Antibody variants against a Mycobacteriales nitroreductase

The target is a nitroreductase from Mycobacteriales: MSIWQWYQRKVNERTVKRIRNKSGTMWGMDMVILRTKGRKSGRQRETPLSWFAHDNGWLVVASVGGKGNPDWYANLAAHPDSVTVERHGGQPVPVTPVVLTGPEREAAWDAVVSAQPRYAKYQKKATREYPLVKLVSA

The starting antibody Fv, with heavy and light chains each numbered sequentially, is: VH: EVQLVQSGAEVKKPGSSVKVSCKASGGTFSNYAISWVRQAPGQGLEWMGGIILTYGTTNYAQKFQGRVTITADESTSTAYMELSSLRSEDTAVYYCARSYGGSAYLDIWGQGTLVTVSS VL: NFMLTQPHSVSESPGKTVTISCTRSSGSIGLTGVYWYQQRPGSAPTTVIYRDSNRPSGVPDRFSGSIDSSSNSASLTISGLKTEDEADYYCQSYDVIINSFVFGGGTKLTVL

Predicted starting complex, target first:
């Protein structure tokens, strides 16, 4: 593990603590804690994510600055039965991930951009279309 | 009403290359991906690779990595698949098919192009 | 990488109901959904079910799709079988890790 990966992990741990204990909003966004099982390691991973409400579920965007898909996306694809979301003040909830496609994705993406216009700018500069994942409670 | 029209059948010798075209008509080419799927005689469908037109990015099935090249020309609404180092087992019908960006399904298929590889 | 397994062939009489299974070897069948294609002899494939259970415009409602999370499988059900339904049927899903389309081996439907 590089010094940069260690630092990023520490920032994530601090951010998770803040979301869990202090505030469900950071950087002008509603936040959740996504818990996944590591694709290779099998170890539990907690990732702070912004989320958007969509059809009785949590909508999250698999965006990463200057890289491919984030690790949590690979993790939930490999271990979809081991995914939970936790909001500030709430209990962890088991969820089933669904990658949105076609017209449903288009509508959900429009909702994301309407709520946070920055995502349109991010997508315009990206070399890939960001996966859009709906997390549905079991 | 979008149609995908492919180039005509080809007969090739082993060791040569083939380049199949796929022209979209009746709609825009942007915001879609074009996939290439082949079917050997009496066999099932096999995905070879695709190109995401918006970003120009390609992705190839591991089996074809190094032998297949997929390109597109947005000005003519045409995608191309080139398969090199042909073998007799490459004899197949080659289909192009369209999907939305981020879509996991192929909604429009070309008519297919038969490529026969024989000595 | 996962595989989709279909029966090699199925047959049934006109007017009856047939079900074609599609089992995913690893990961969740519902993650990216399952798509069904009909291929009549000499023709290109056409979509009969998209994302698990949806019918494209023009597909008769006697075609239906479903998934079963407990068996990690999808099913295509054709009721009121007609001789024109005699075709090869392929299920398909998507591997988001390697960005690859995955097809089942195909099922030959014979209407006798």
């Amino acid at each position: 593990m590089s010094i940069w990966q260690w630092y990023q992990r520490k920032v994530n741990e601090r951010t998770v603590k803040r979301i869990r204990n202090k505030s469900g909003t950071m950087w002008g966004m509603d936040m959740v804690i996504l818990r996944t099982k590591g694709r290779k390691s099998g170890r539990q991973r907690e990732t702070p994510l912004s989320w958007f409400a969509h059809d009785n579920g949590w909508l999250v965007v698999a965006s990463v600055g200057g890289k491919g898909n984030p690790d949590w996306y690979a993790n939930l694809a490999a271990h979809p039965d081991s995914v939970t979301v936790e909001r500030h003040g709430g209990q962890p909830v088991p969820v089933t991930p669904v990658v949105l496609t076609g017209p449903e994705r288009e509508a959900a993406w429009d909702a994301v951009v309407s709520a946070q216009p920055r995502y349109a700018k991010y997508q315009k500069k990206a070399t890939r279309e960001y996966p859009l994942v709906k997390l549905v409670s079991a | 009403e979008v149609q995908l029209v492919q180039s005509g059948a080809e007969v090739k010798k082993p060791g040569s290359s083939v380049k199949v075209s796929c022209k979209a008509s009746g709609g825009t080419f942007s915001n879609y991906a074009i996939s290439w799927v082949r079917q050997a005689p009496g066999q099932g469908l096999e995905w070879m690779g695709g190109i995401i037109l918006t970003y120009g990015t390609t992705n190839y099935a591991q089996k074809f990595q190094g032998r297949v090249t997929i390109t597109a020309d947005e000005s003519t609404s045409t995608a191309y698949m080139e398969l090199s180092s042909l073998r007799s087992e490459d004899t197949a019908v080659y289909y192009c098919a369209r999907s939305y960006g981020g879509s996991a399904y192929l909604d429009i298929w070309g008519q297919g192009t038969l490529v026969t590889v024989s000595s | 990488n996962f595989m989709l397994t279909q029966p090699h062939s199925v047959s049934e009489s006109p007017g009856k109901t047939v079900t074609i299974s599609c089992t995913r070897s690893s990961g969740s069948i519902g993650l990216t959904g399952v798509y069904w294609y009909q291929q009549r002899p000499g023709s290109a494939p056409t979509t009969v079910i998209y994302r698990d259970s949806n019918r494209p415009s023009g597909v008769p409602d006697r075609f239906s799709g479903s998934i079963d999370s407990s068996s990690n499988s999808a099913s295509l059900t054709i009721s009121g079988l007609k001789t024109e339904d005699e075709a090869d049927y392929y299920c398909q899903s998507y591997d988001v890790i390697i960005n690859s389309f995955v097809f089942g081996g195909g099922t030959k439907l014979t209407v006798l």

All structures and binding effects here are computed predictions, and none was measured.

What happens if the starting design, our baseline, takes the change heavy Tyr55Thr? Predicted binding is far weaker. In CDR-H2, the tyrosine hydrogen-bonds to target Gln123 and lies against Thr127, Arg128 and Glu129. Threonine is probably too short to do the same, though the mutant cannot be placed reliably on the target.

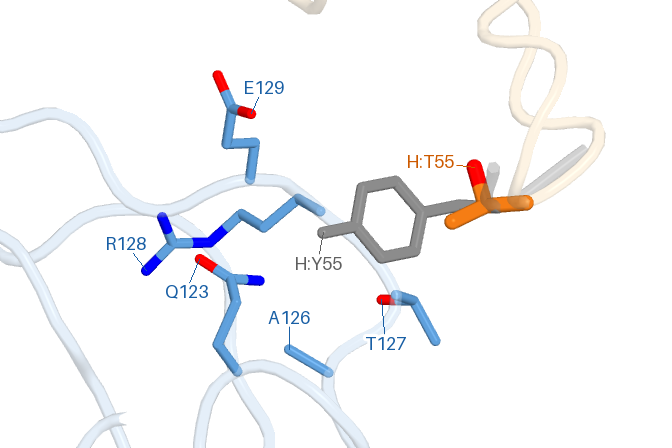
Heavy Tyr55Thr laid onto the baseline pose, with the old side chain gray, the new one orange, and target Gln123 and Ala126 to Glu129 blue. Dashes in these pictures mark polar contacts in a single prediction; some don't hold up in repeat predictions, and the text doesn't count them.

How does light Val96Leu fare? It is predicted to impair binding severely. The CDR-L3 valine rests against target Tyr73, in a helix, and with leucine no dependable complex emerges. Both are hydrophobic, so the difficulty may be shape.

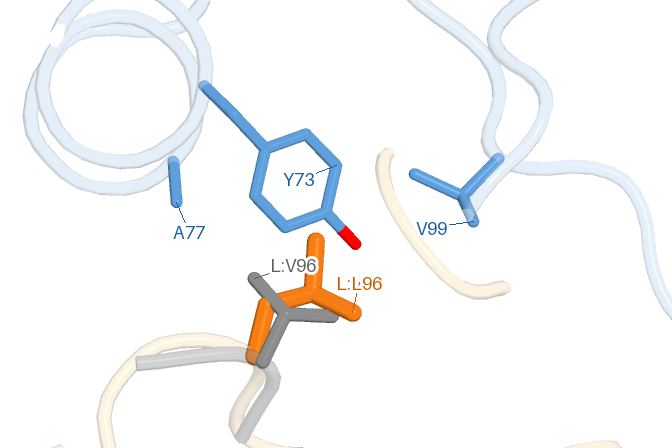
Light Val96Leu with target Tyr73, Ala77 and Val99.

What about heavy Ser103Glu together with light Tyr35Arg? The predicted effect is strongly negative. The serine only grazes target Thr101 and Gly102, while the tyrosine hydrogen-bonds to Thr101. Charged groups may suit this uncharged stretch of loop poorly, but the mutant's position is uncertain and neither change can be blamed alone.

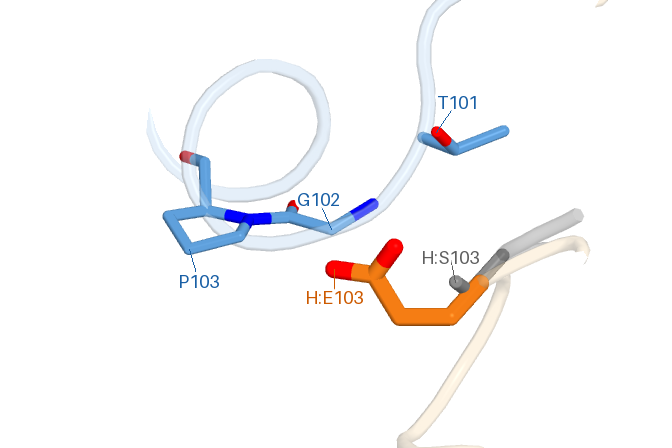
Heavy Ser103Glu with target Thr101, Gly102 and Pro103.

And if light Tyr35Arg is paired with light Ser28Gly? Again predicted binding is much weaker, with no settled arrangement. Glycine removes the side chain that meets target Pro80, and arginine replaces the partner of target Thr101. Suspicion falls on the recurring arginine, although it is not tested alone.

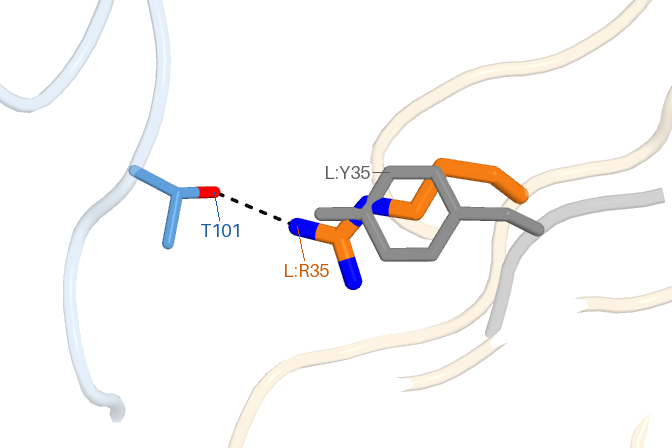
Light Tyr35Arg with target Thr101.

What does light Ser28Thr do by itself? It has a large negative predicted effect. Threonine keeps the hydroxyl and adds a methyl group. Branching so near the backbone might disturb CDR-L1 where it meets target Pro80, but there is no trustworthy structure to confirm that.

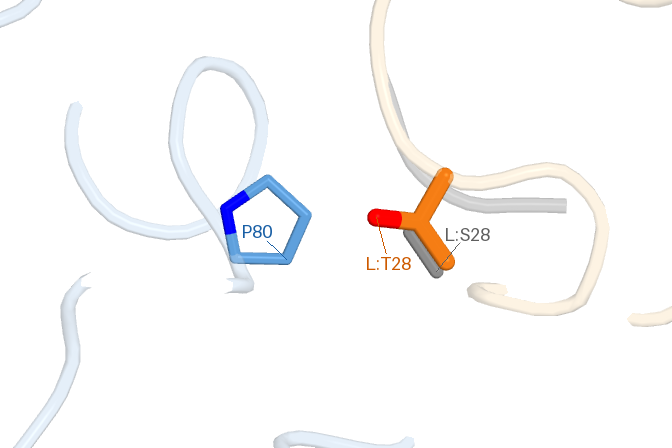
Light Ser28Thr with target Pro80.

Where do heavy Tyr55Phe and heavy Ser99Thr lead? Together they are predicted to impair binding greatly. Phenylalanine keeps the ring but lacks the hydroxyl for bonding to target Gln123. Heavy Ser99 has no lasting target contact, yet replacing it could reshape CDR-H3. With the complex unresolved, either explanation remains possible.

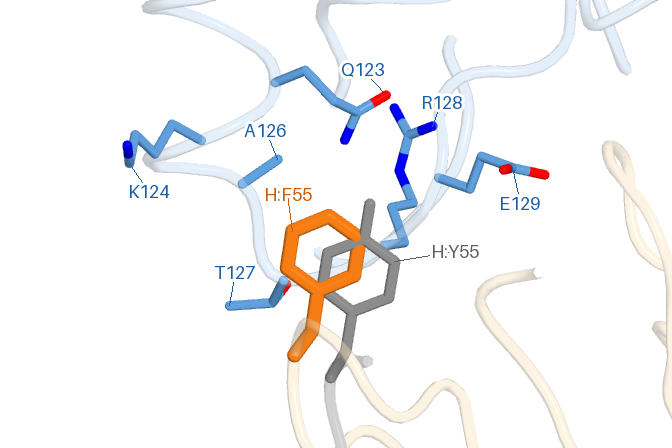
Heavy Tyr55Phe with target Gln123, Lys124 and Ala126 to Glu129.

What should we expect from heavy Ser103Gln with light Arg51Phe? Predicted binding is essentially unchanged, so the baseline stays. The arginine only skims target Val98 through Thr101, whereas phenylalanine sits against Val98, Leu100, Thr101 and Glu104. The glutamine trades faint contact with target Thr101 and Gly102 for faint contact with Glu129. Heavy Ala104 also reaches target Thr101, and heavy Tyr105 and light Tyr50 reach target Pro103. Why these extra contacts bring no benefit is unclear.

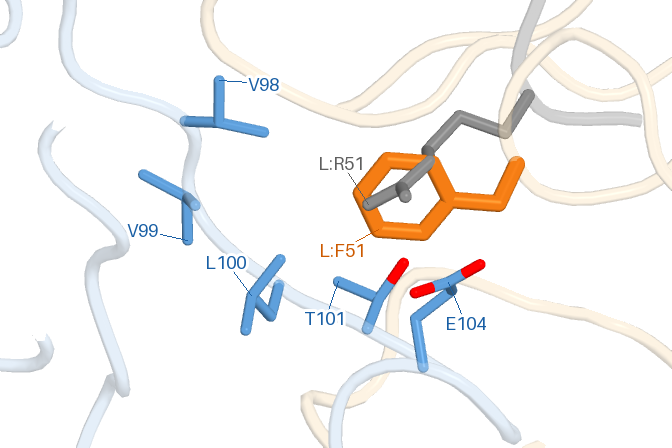
Light Arg51Phe with target Val98 to Thr101 and Glu104.

How about heavy Tyr55Arg with light Val96Tyr? This mutant's predicted binding is far weaker, and its placement is unreliable. One change removes the ring beside target Thr127 to Glu129, and the other puts a bulky ring where valine met target Tyr73. Either could be responsible.

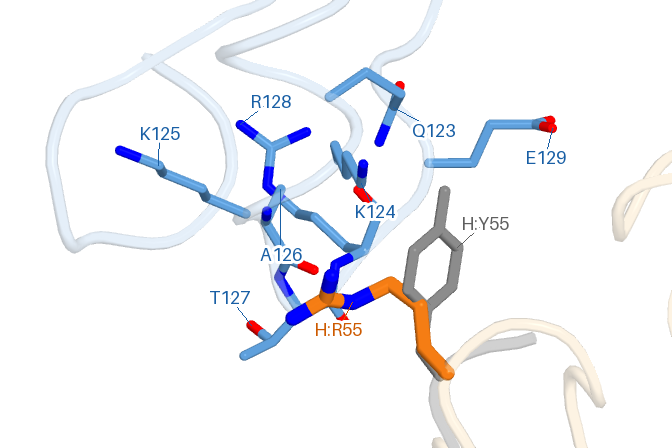
Heavy Tyr55Arg laid onto the baseline pose, with target Gln123 to Glu129.

What follows from heavy Gly102Ser? It is predicted to improve binding, and this mutant becomes the baseline. The CDR-H3 glycine hydrogen-bonds to target Glu129 through its backbone. Serine keeps that bond, adds another through its side chain and nestles against the glutamate. A hydroxyl is a good donor for a carboxylate, which plausibly explains the gain.

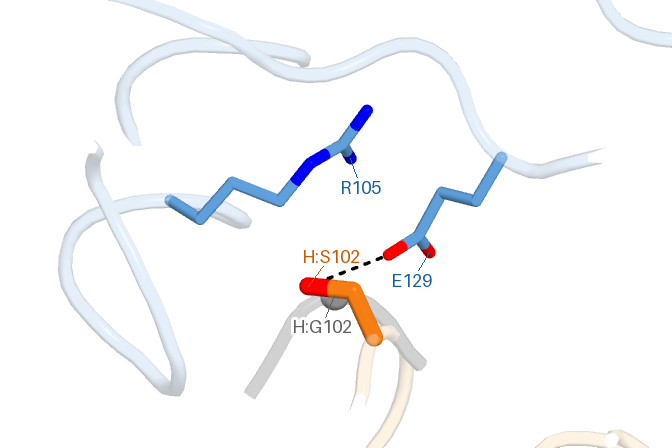
Heavy Gly102Ser with target Arg105 and Glu129.

From there, what do heavy Gly101Leu and light Tyr35Phe do? The predicted effect is negative, and neither is kept. Leucine, like glycine, hardly reaches target Glu129, while phenylalanine gives up the hydrogen bond to target Thr101. Heavy Ser102 also loses its side-chain bond to Glu129, instead bonding to the backbone of target Gly102 and touching Arg105. The lost bonds may outweigh the new contacts.

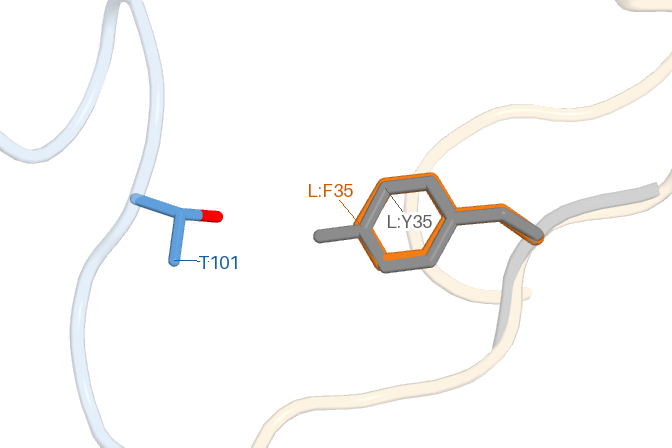
Light Tyr35Phe with target Thr101.

What if light Ser28Tyr comes with light Ile97Leu? Predicted binding is stronger, and both changes join the baseline. Tyrosine keeps the contact with target Pro80 and extends to Thr96 on a strand. Isoleucine met target Arg39 and Ala77, and leucine adds Ala74 and Ala78, whose small helical side chains offer a nonpolar surface. Broader coverage at either site may account for the gain, which comes even though heavy Ser102 loses its backbone bond to target Glu129.

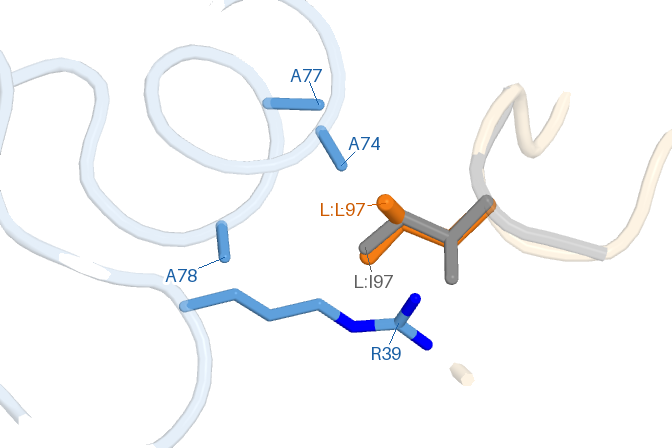
Light Ile97Leu with target Arg39, Ala74, Ala77 and Ala78.

How does this baseline respond to heavy Ser102Gly plus light Leu97Pro? The pair is predicted to impair binding sharply, leaving no credible bound structure. Glycine removes the hydroxyl that bonds to target Glu129. Proline restricts the CDR-L3 backbone and probably cannot cover target Arg39 and the three alanines as leucine does.

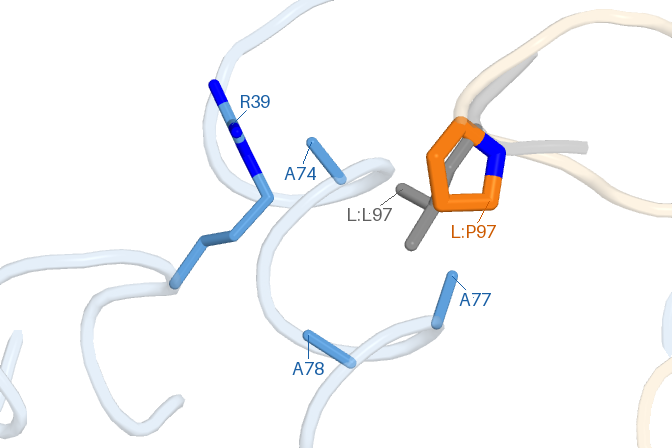
Light Leu97Pro with target Arg39, Ala74, Ala77 and Ala78.

What comes of heavy Ala33Gly with light Val96Ile? The predicted effect is positive, and both are carried forward. Isoleucine keeps the contact with target Tyr73 and adds Ala77. Unlike the leucine tried in an earlier background, it branches near the backbone as valine does, which may preserve the fit. Heavy position 33 makes no consistent target contact before or after, but an indirect contribution cannot be excluded. Elsewhere, heavy Tyr100 loses touch with target Glu106.

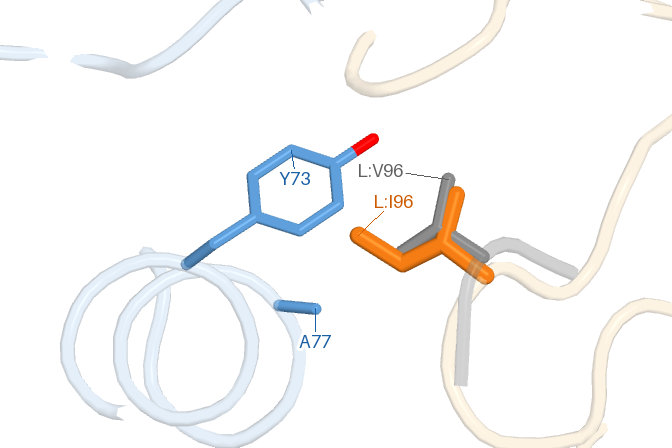
Light Val96Ile with target Tyr73 and Ala77.

What does heavy Tyr55Ser do in this setting? Predicted binding is weaker, so the tyrosine stays. Its bond to target Gln123 and its contacts along Ala126 to Glu129 disappear, and heavy Tyr100 comes away from target Gly102. Serine has a hydroxyl but apparently lacks the reach to use it here.

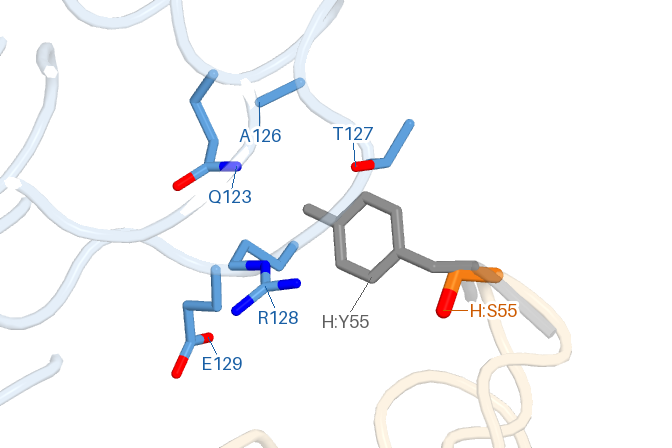
Heavy Tyr55Ser with target Gln123 and Ala126 to Glu129.

The best design overall carries heavy Ala33Gly and Gly102Ser with light Ser28Tyr, Val96Ile and Ile97Leu, and its predicted binding is far stronger than the starting design's. Its sequence is: VH: EVQLVQSGAEVKKPGSSVKVSCKASGGTFSNYGISWVRQAPGQGLEWMGGIILTYGTTNYAQKFQGRVTITADESTSTAYMELSSLRSEDTAVYYCARSYGSSAYLDIWGQGTLVTVSS VL: NFMLTQPHSVSESPGKTVTISCTRSSGYIGLTGVYWYQQRPGSAPTTVIYRDSNRPSGVPDRFSGSIDSSSNSASLTISGLKTEDEADYYCQSYDILINSFVFGGGTKLTVL

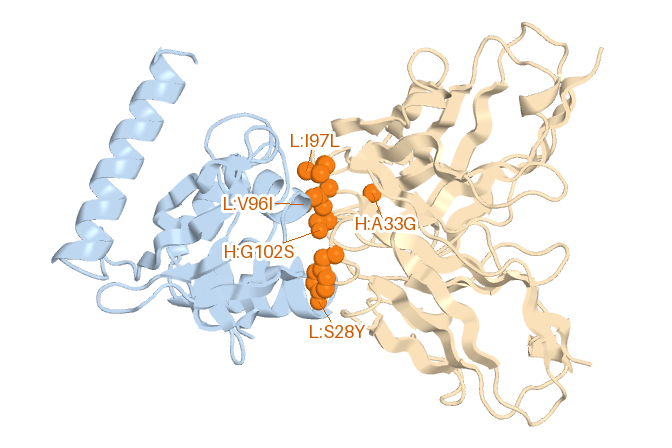
The whole final complex, with the target pale blue, the binder pale orange and side chains that differ from the start as orange spheres.

What, then, does this target want? On the heavy chain, the predictions favor tyrosine at 55, bonding to target Gln123 and covering the loop from Ala126 to Glu129. They favor serine at heavy 102 beside target Glu129, although its bonding varies between models and only the backbone bond appears in the final one. Heavy Tyr100 covers target Gly102 and Pro103.

On the light chain, they favor hydrophobic Ile96 and Leu97 against the target helix around Ala77, and aromatic Tyr28 over target Pro80 and Thr96, though each arrived with another change. Light Leu31 and Thr32, never varied, meet target Val99. Light Tyr35 and Arg51 hydrogen-bond to target Thr101, with the arginine also bonding to the Val99 backbone, although phenylalanine at 51 is tolerated in one pairing.

The predictions argue against replacing heavy Tyr55, and against threonine at light 28 or leucine at light 96. From paired changes only, they also disfavor replacing light Tyr35, or introducing tyrosine at light 96, proline at light 97 or glutamate at heavy 103.